# Substitutions in a nanobody against a gamma-butyrobetaine hydroxylase-like domain

The starting design was a 124-residue nanobody modelled against a largely β-stranded surface of a gamma-butyrobetaine hydroxylase-like N-terminal domain-containing protein from the Telluria group. All structures and binding effects described here were predicted, and none was measured.

Target sequence: MSIQSISNHPARGMLEIVLDSGASRTLTHATLREGCRCADCTALRRAGTPLQADGAIRLLAVEPVGAYGVQLVFSDRHDRGIYPWIYLEQLSDRAASGPPLP

Starting nanobody: EVQLVESGGGVVQPGRSLRLSCAASGFTISDHGMHWVRQAPGKGLEWIGNIFRSGGTFYNPSLKSLVTISRDDSTNTLYLQMNSLRAEDTAIYYCARSLIGPDGTVRPGAYDSWGKGTLVTVSS

Numbering runs sequentially along each chain and follows no antibody scheme. The nanobody's H35, W47, F52 and F58 gathered around target V65, while its S98, I100 and V106 lay against target P64. In CDR2, R53 formed a salt bridge with target E63. CDR3 also reached another strand, where T105 hydrogen-bonded to target S7 and the V106 backbone paired with that of target I6.

Each mutant was built on the best design so far, the incumbent, and compared with it.

## F52Q and F58M

The CDR2 substitutions F52Q and F58M gave a poorer predicted binder than the starting design. F52 had rested on target E63, V65 and Q71, and F58 on target V65 and I82. The mutant could not be placed reliably, but flexible chains may cover this patch less well than flat rings.

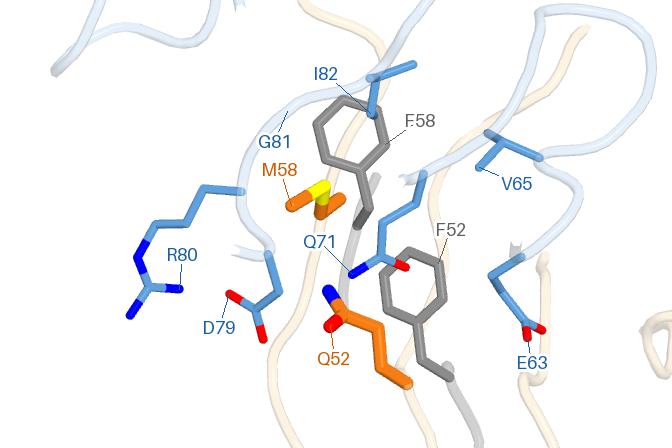
F52Q and F58M near target E63, V65, Q71 and I82, with old side chains in gray, new ones in orange and target residues in blue. Each close-up shows one of several predicted models, with close polar atoms joined by dashes; the text goes by what most predictions agree on, which may be fewer bonds.

## F52Y and F58W

With F52Y and F58W, the nanobody underperformed in silico. Both positions stayed aromatic, yet no dependable pose emerged. Perhaps the space around target V65 did not accommodate an added hydroxyl or a larger ring, though the two effects could not be separated.

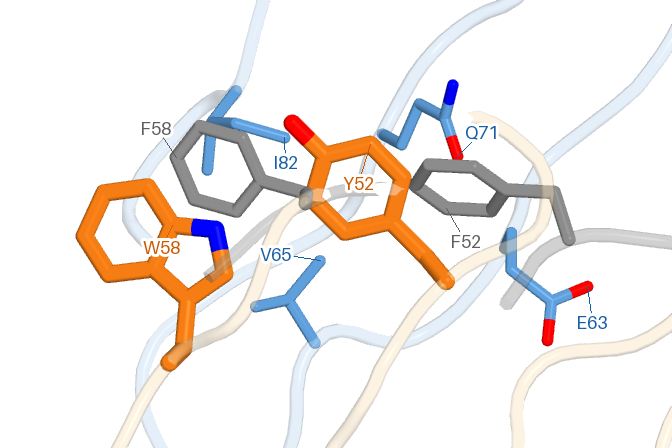
F52Y and F58W beside target E63, V65, Q71 and I82.

## G109D

G109D, in CDR3, left predicted binding about level, and the starting design remained the incumbent. The glycine had only grazed the target loop at G66 and A67. The mutant's placement was too uncertain to show what the aspartate did.

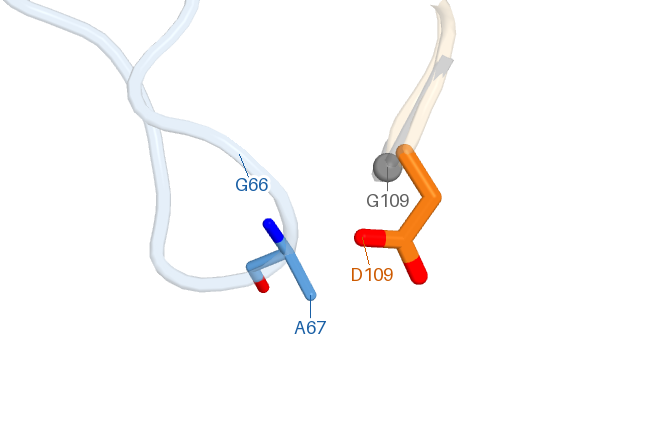
G109D next to target G66 and A67.

## V106M

The CDR3 mutant V106M was a poorer predicted binder. Besides its backbone bond to target I6, the valine had nestled against target V62, P64 and W85. No trustworthy model resulted, but a short β-branched residue plausibly suited both the strand pairing and the available space better than a long methionine.

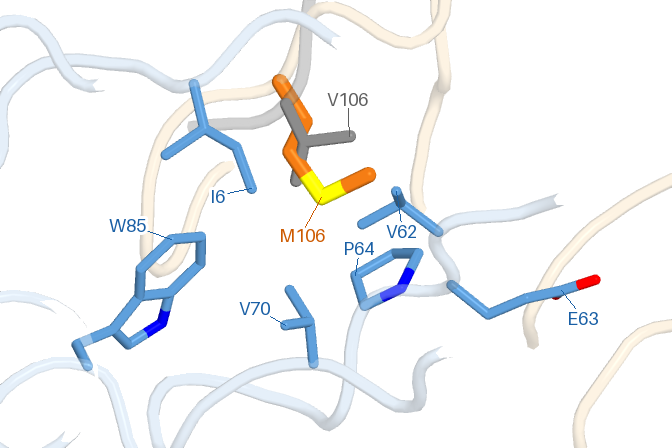
V106M among target I6, V62, P64 and W85.

## I29L and R53K

Together, I29L in CDR1 and R53K in CDR2 outperformed the starting design in silico, and the mutant became the incumbent. Neither residue at position 29 made persistent contact with the target. Lysine kept the salt bridge to target E63 without arginine's additional packing, and nanobody Y111 lost its contact with target G66. These changes did not explain the gain, and neither substitution could be credited alone.

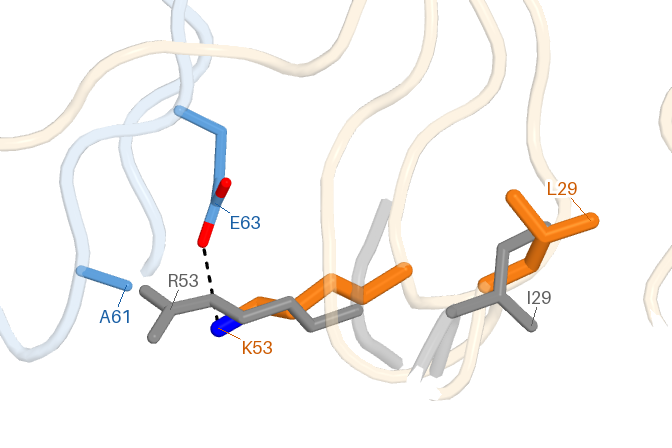
I29L and R53K, shown with target A61 and E63.

## K53R and L99S

Combining the reversion K53R with L99S in CDR3 produced a poorer predicted binder. K53 had paired with target E63, whereas L99 had scarcely reached target P64. Without a reliable pose, the cost could have come from the returning arginine, from losing a leucine that supported the loop, or from both.

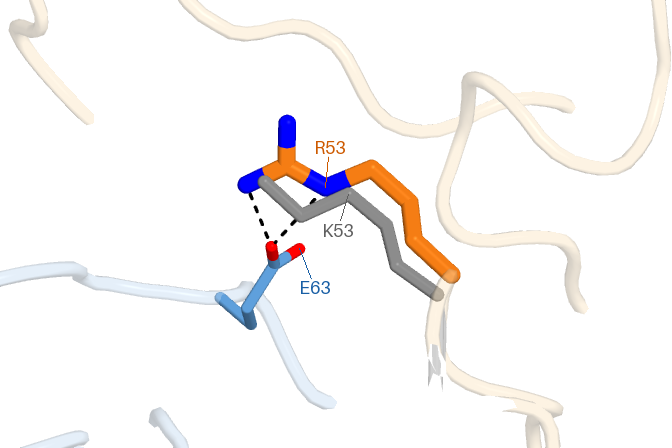
K53R opposite target E63.

## G109D on the I29L/R53K background

Introduced into this background, G109D outperformed the incumbent in silico and was kept. Here G109 already made a backbone hydrogen bond to target G66. Aspartate preserved it and added packing against target A67, while framework P61 gained contact with target Y68. The same substitution had been neutral earlier, so its benefit may have depended on a loop that was already seated.

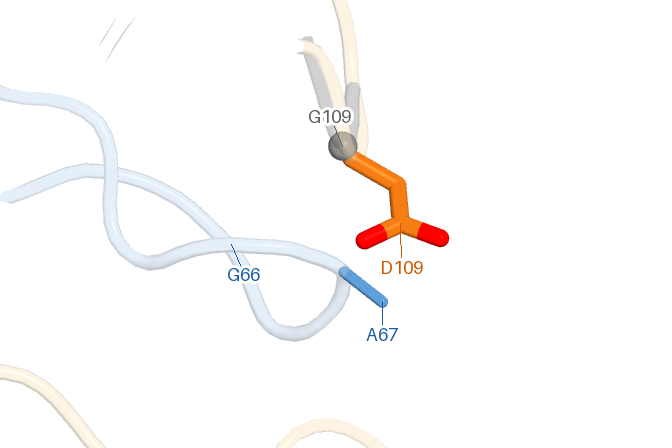
G109D alongside target G66 and A67.

## S98H and D109S

The CDR3 pair S98H and D109S underperformed badly in silico. S98 had sat against target P64, and D109 had engaged target G66 and A67. The new contacts could not be established. Histidine may have crowded a site suited to a small residue, or serine may have given up what aspartate contributed.

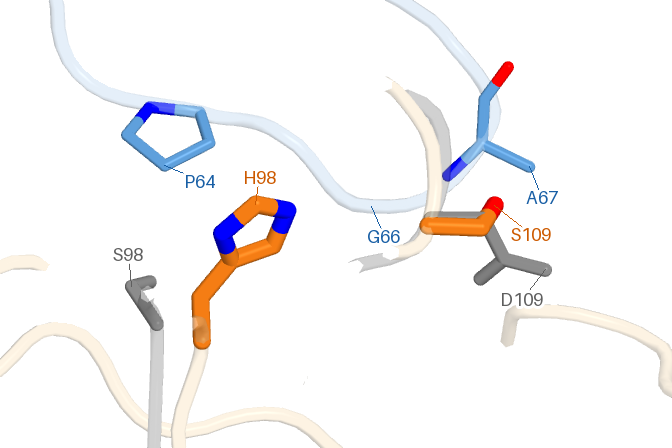
S98H and D109S with target P64, G66 and A67.

## N50L

N50L, in CDR2, made a better predicted binder and was carried forward. The asparagine had only brushed target P64 and V65, whereas leucine packed against V65. Nanobody F52 meanwhile lost contact with target E63. Replacing a polar amide with a similarly sized hydrocarbon probably improved the nonpolar enclosure of the target valine.

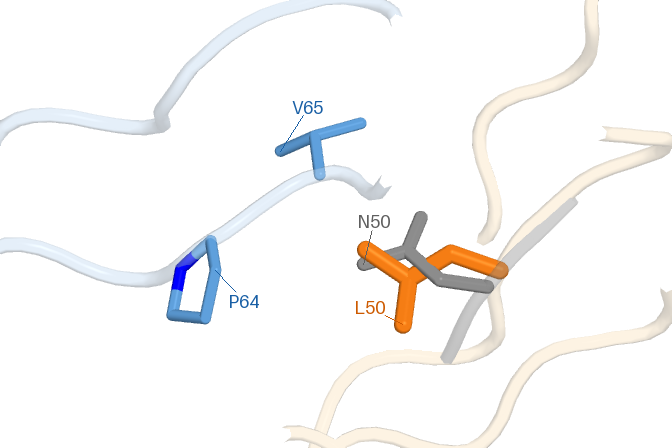
N50L facing target P64 and V65.

## H35W

The CDR1 substitution H35W yielded a far poorer predicted binder. Histidine had lain against target V65, within the cluster that now included nanobody L50. The much larger indole probably had too little room, although no convincing complex was available to confirm a clash.

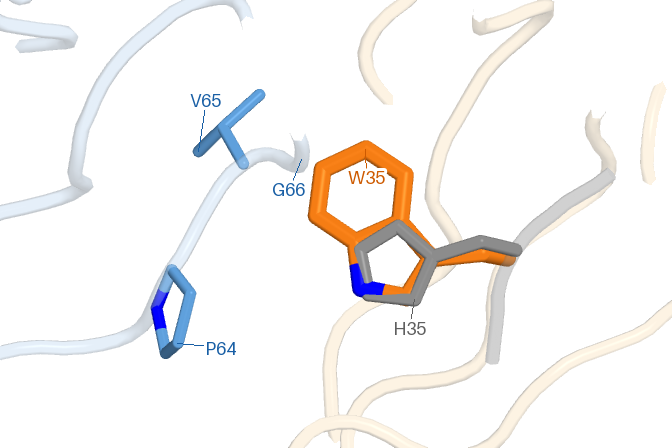
H35W near target P64, V65 and G66.

## V106A

V106A underperformed the incumbent by a wide margin in silico. The mutant's pose was uncertain, but alanine would offer little to replace valine's packing against target V62, P64 and W85. Since methionine had also fared worse, the site appeared to favor valine's particular size and shape.

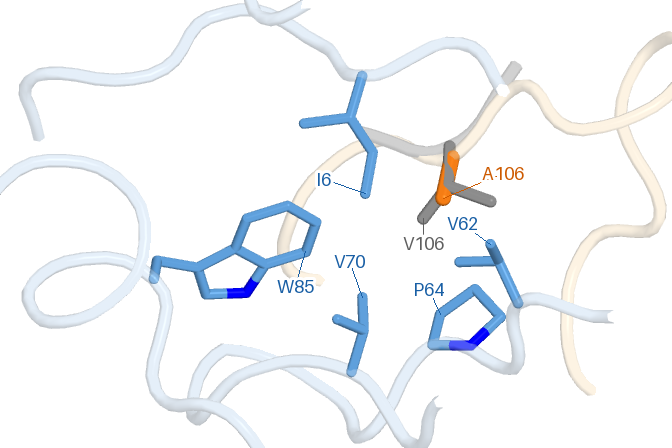
V106A amid target I6, V62, P64 and W85.

## P108L

With P108L in CDR3, the nanobody became a much poorer predicted binder. Proline had rested on W85 in a target helix, and leucine could not be positioned with confidence. The substitution may have cost both a favorable ring-to-ring contact and the backbone restraint that shaped the loop.

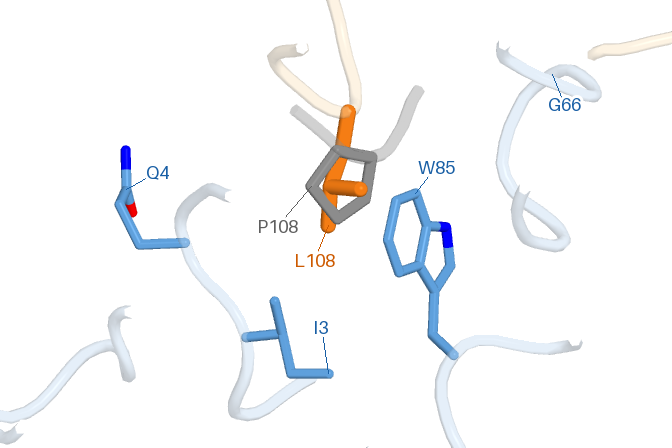
P108L with target I3, Q4, G66 and W85.

## G101L and R107Q

The CDR3 mutant carrying G101L and R107Q outperformed the incumbent in silico and replaced it. Position 101 had no lasting target contact before or after, and glutamine lay against target S5 as arginine had. Nanobody V106 exchanged packing on target W85 for packing on target I6. That suggested a subtle reseating of the loop, but the contacts did not reveal which substitution helped.

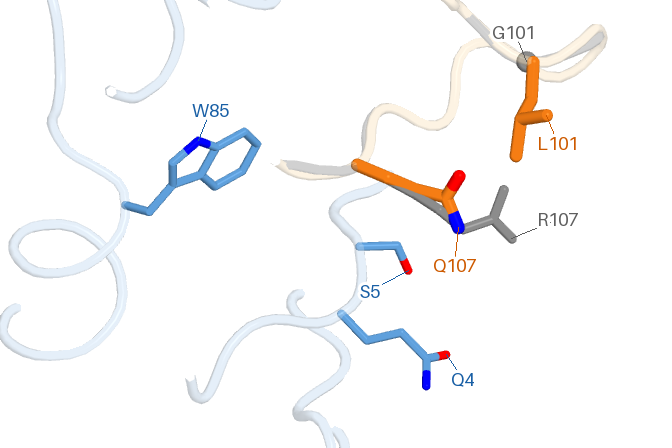
G101L and R107Q, shown with target Q4, S5 and W85.

## L50Y

L50Y was a far poorer predicted binder than the incumbent. Leucine had fitted against target V65, while the tyrosine mutant gave no credible docked arrangement. Taken with the earlier asparagine, this suggested that position 50 suited a nonpolar side chain of moderate size.

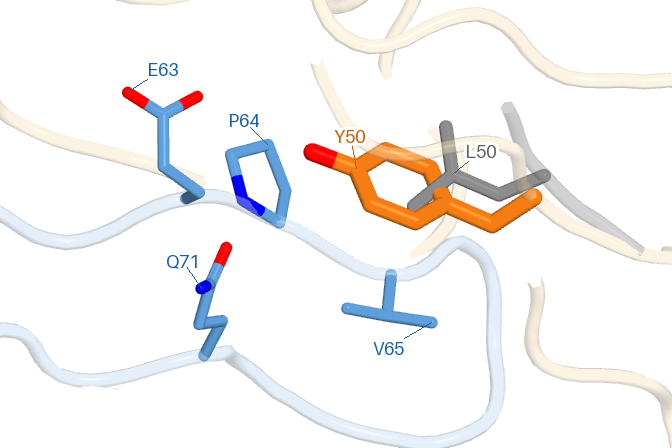
L50Y beside target E63, P64, V65 and Q71.

## L99W

On its own, L99W underperformed in silico. Like leucine, tryptophan made only glancing contact with target P64, so its bulk added no real packing. The contacts offered no clear reason for the decline.

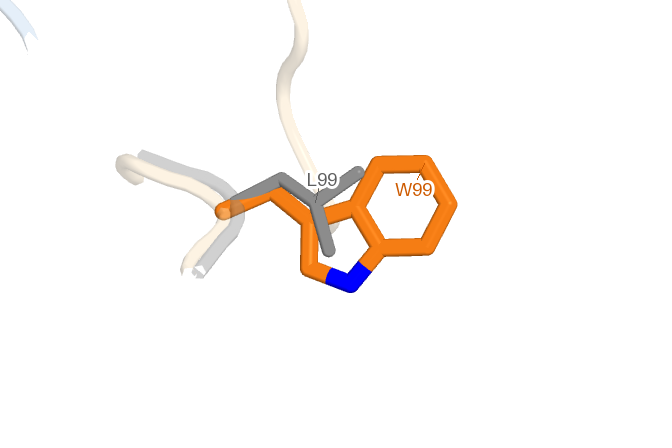
L99W, with no target residue close enough to be drawn.

## L99W and I100Y

Pairing L99W with I100Y also gave a poorer predicted binder. W99 again stayed at the fringe of target P64. Y100 retained isoleucine's contact with that proline and added packing and a hydrogen bond to target E63, while nanobody V106 shifted its packing from target I6 back to W85. The added contacts did not rescue the mutant, but because L99W was unfavorable alone, tyrosine's own effect remained unclear.

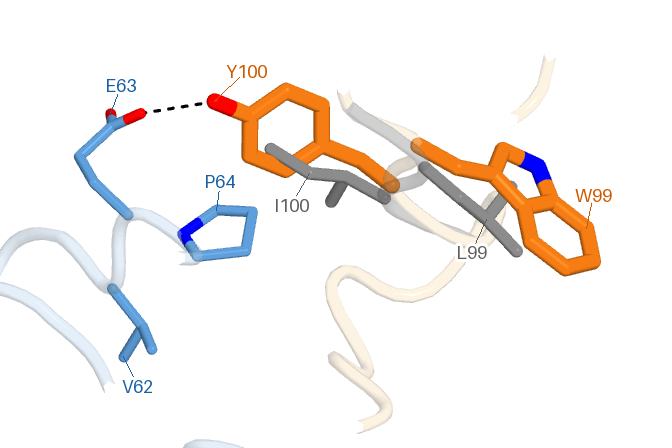
L99W and I100Y near target V62, E63 and P64.

## The final design

The best design was the incumbent established by G101L and R107Q, which also carried I29L, N50L, R53K and G109D. It was a far better predicted binder than the starting nanobody, and its interface was modelled with confidence.

Final nanobody: EVQLVESGGGVVQPGRSLRLSCAASGFTLSDHGMHWVRQAPGKGLEWIGLIFKSGGTFYNPSLKSLVTISRDDSTNTLYLQMNSLRAEDTAIYYCARSLILPDGTVQPDAYDSWGKGTLVTVSS

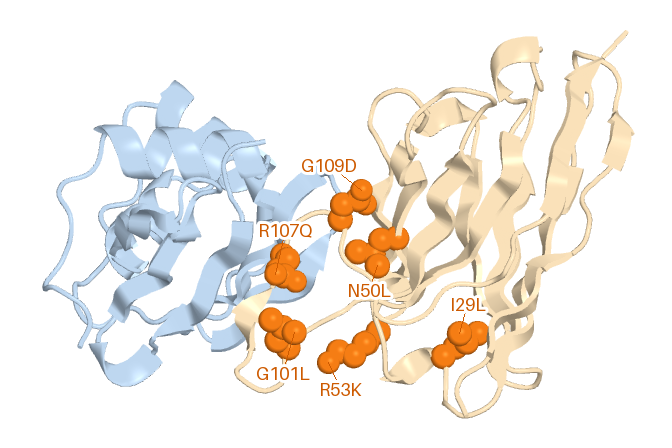
The whole final complex, with the target in pale blue, the nanobody in pale orange and side chains that differ from the start as orange spheres.

## What the predictions favored

The predictions favored a snug, mostly nonpolar enclosure of target V65, built from nanobody H35, W47, L50, F52 and F58, with a medium aliphatic side chain at position 50. Nanobody W47, F58 and P61 extended this surface to target Y68, and a positive charge at position 53, lysine in the best design, paired with target E63.

In CDR3, the preferred arrangement placed hydrophobic I100 on target P64, a compact branched valine at 106 against target I6, V62 and P64, and proline at 108 on target W85. Backbone hydrogen bonds joined V106 to target I6 and D109 to target G66, while T105 and Q107 met target S7 and S5, respectively.

The models argued against large aromatics at nanobody positions 35, 50 and 99, lengthening or trimming V106, and exchanging P108 for leucine. Both paired replacements of F52 and F58 were also disfavored, as was S98H with D109S. On this surface, predicted binding appeared to depend more on close fit than on added bulk.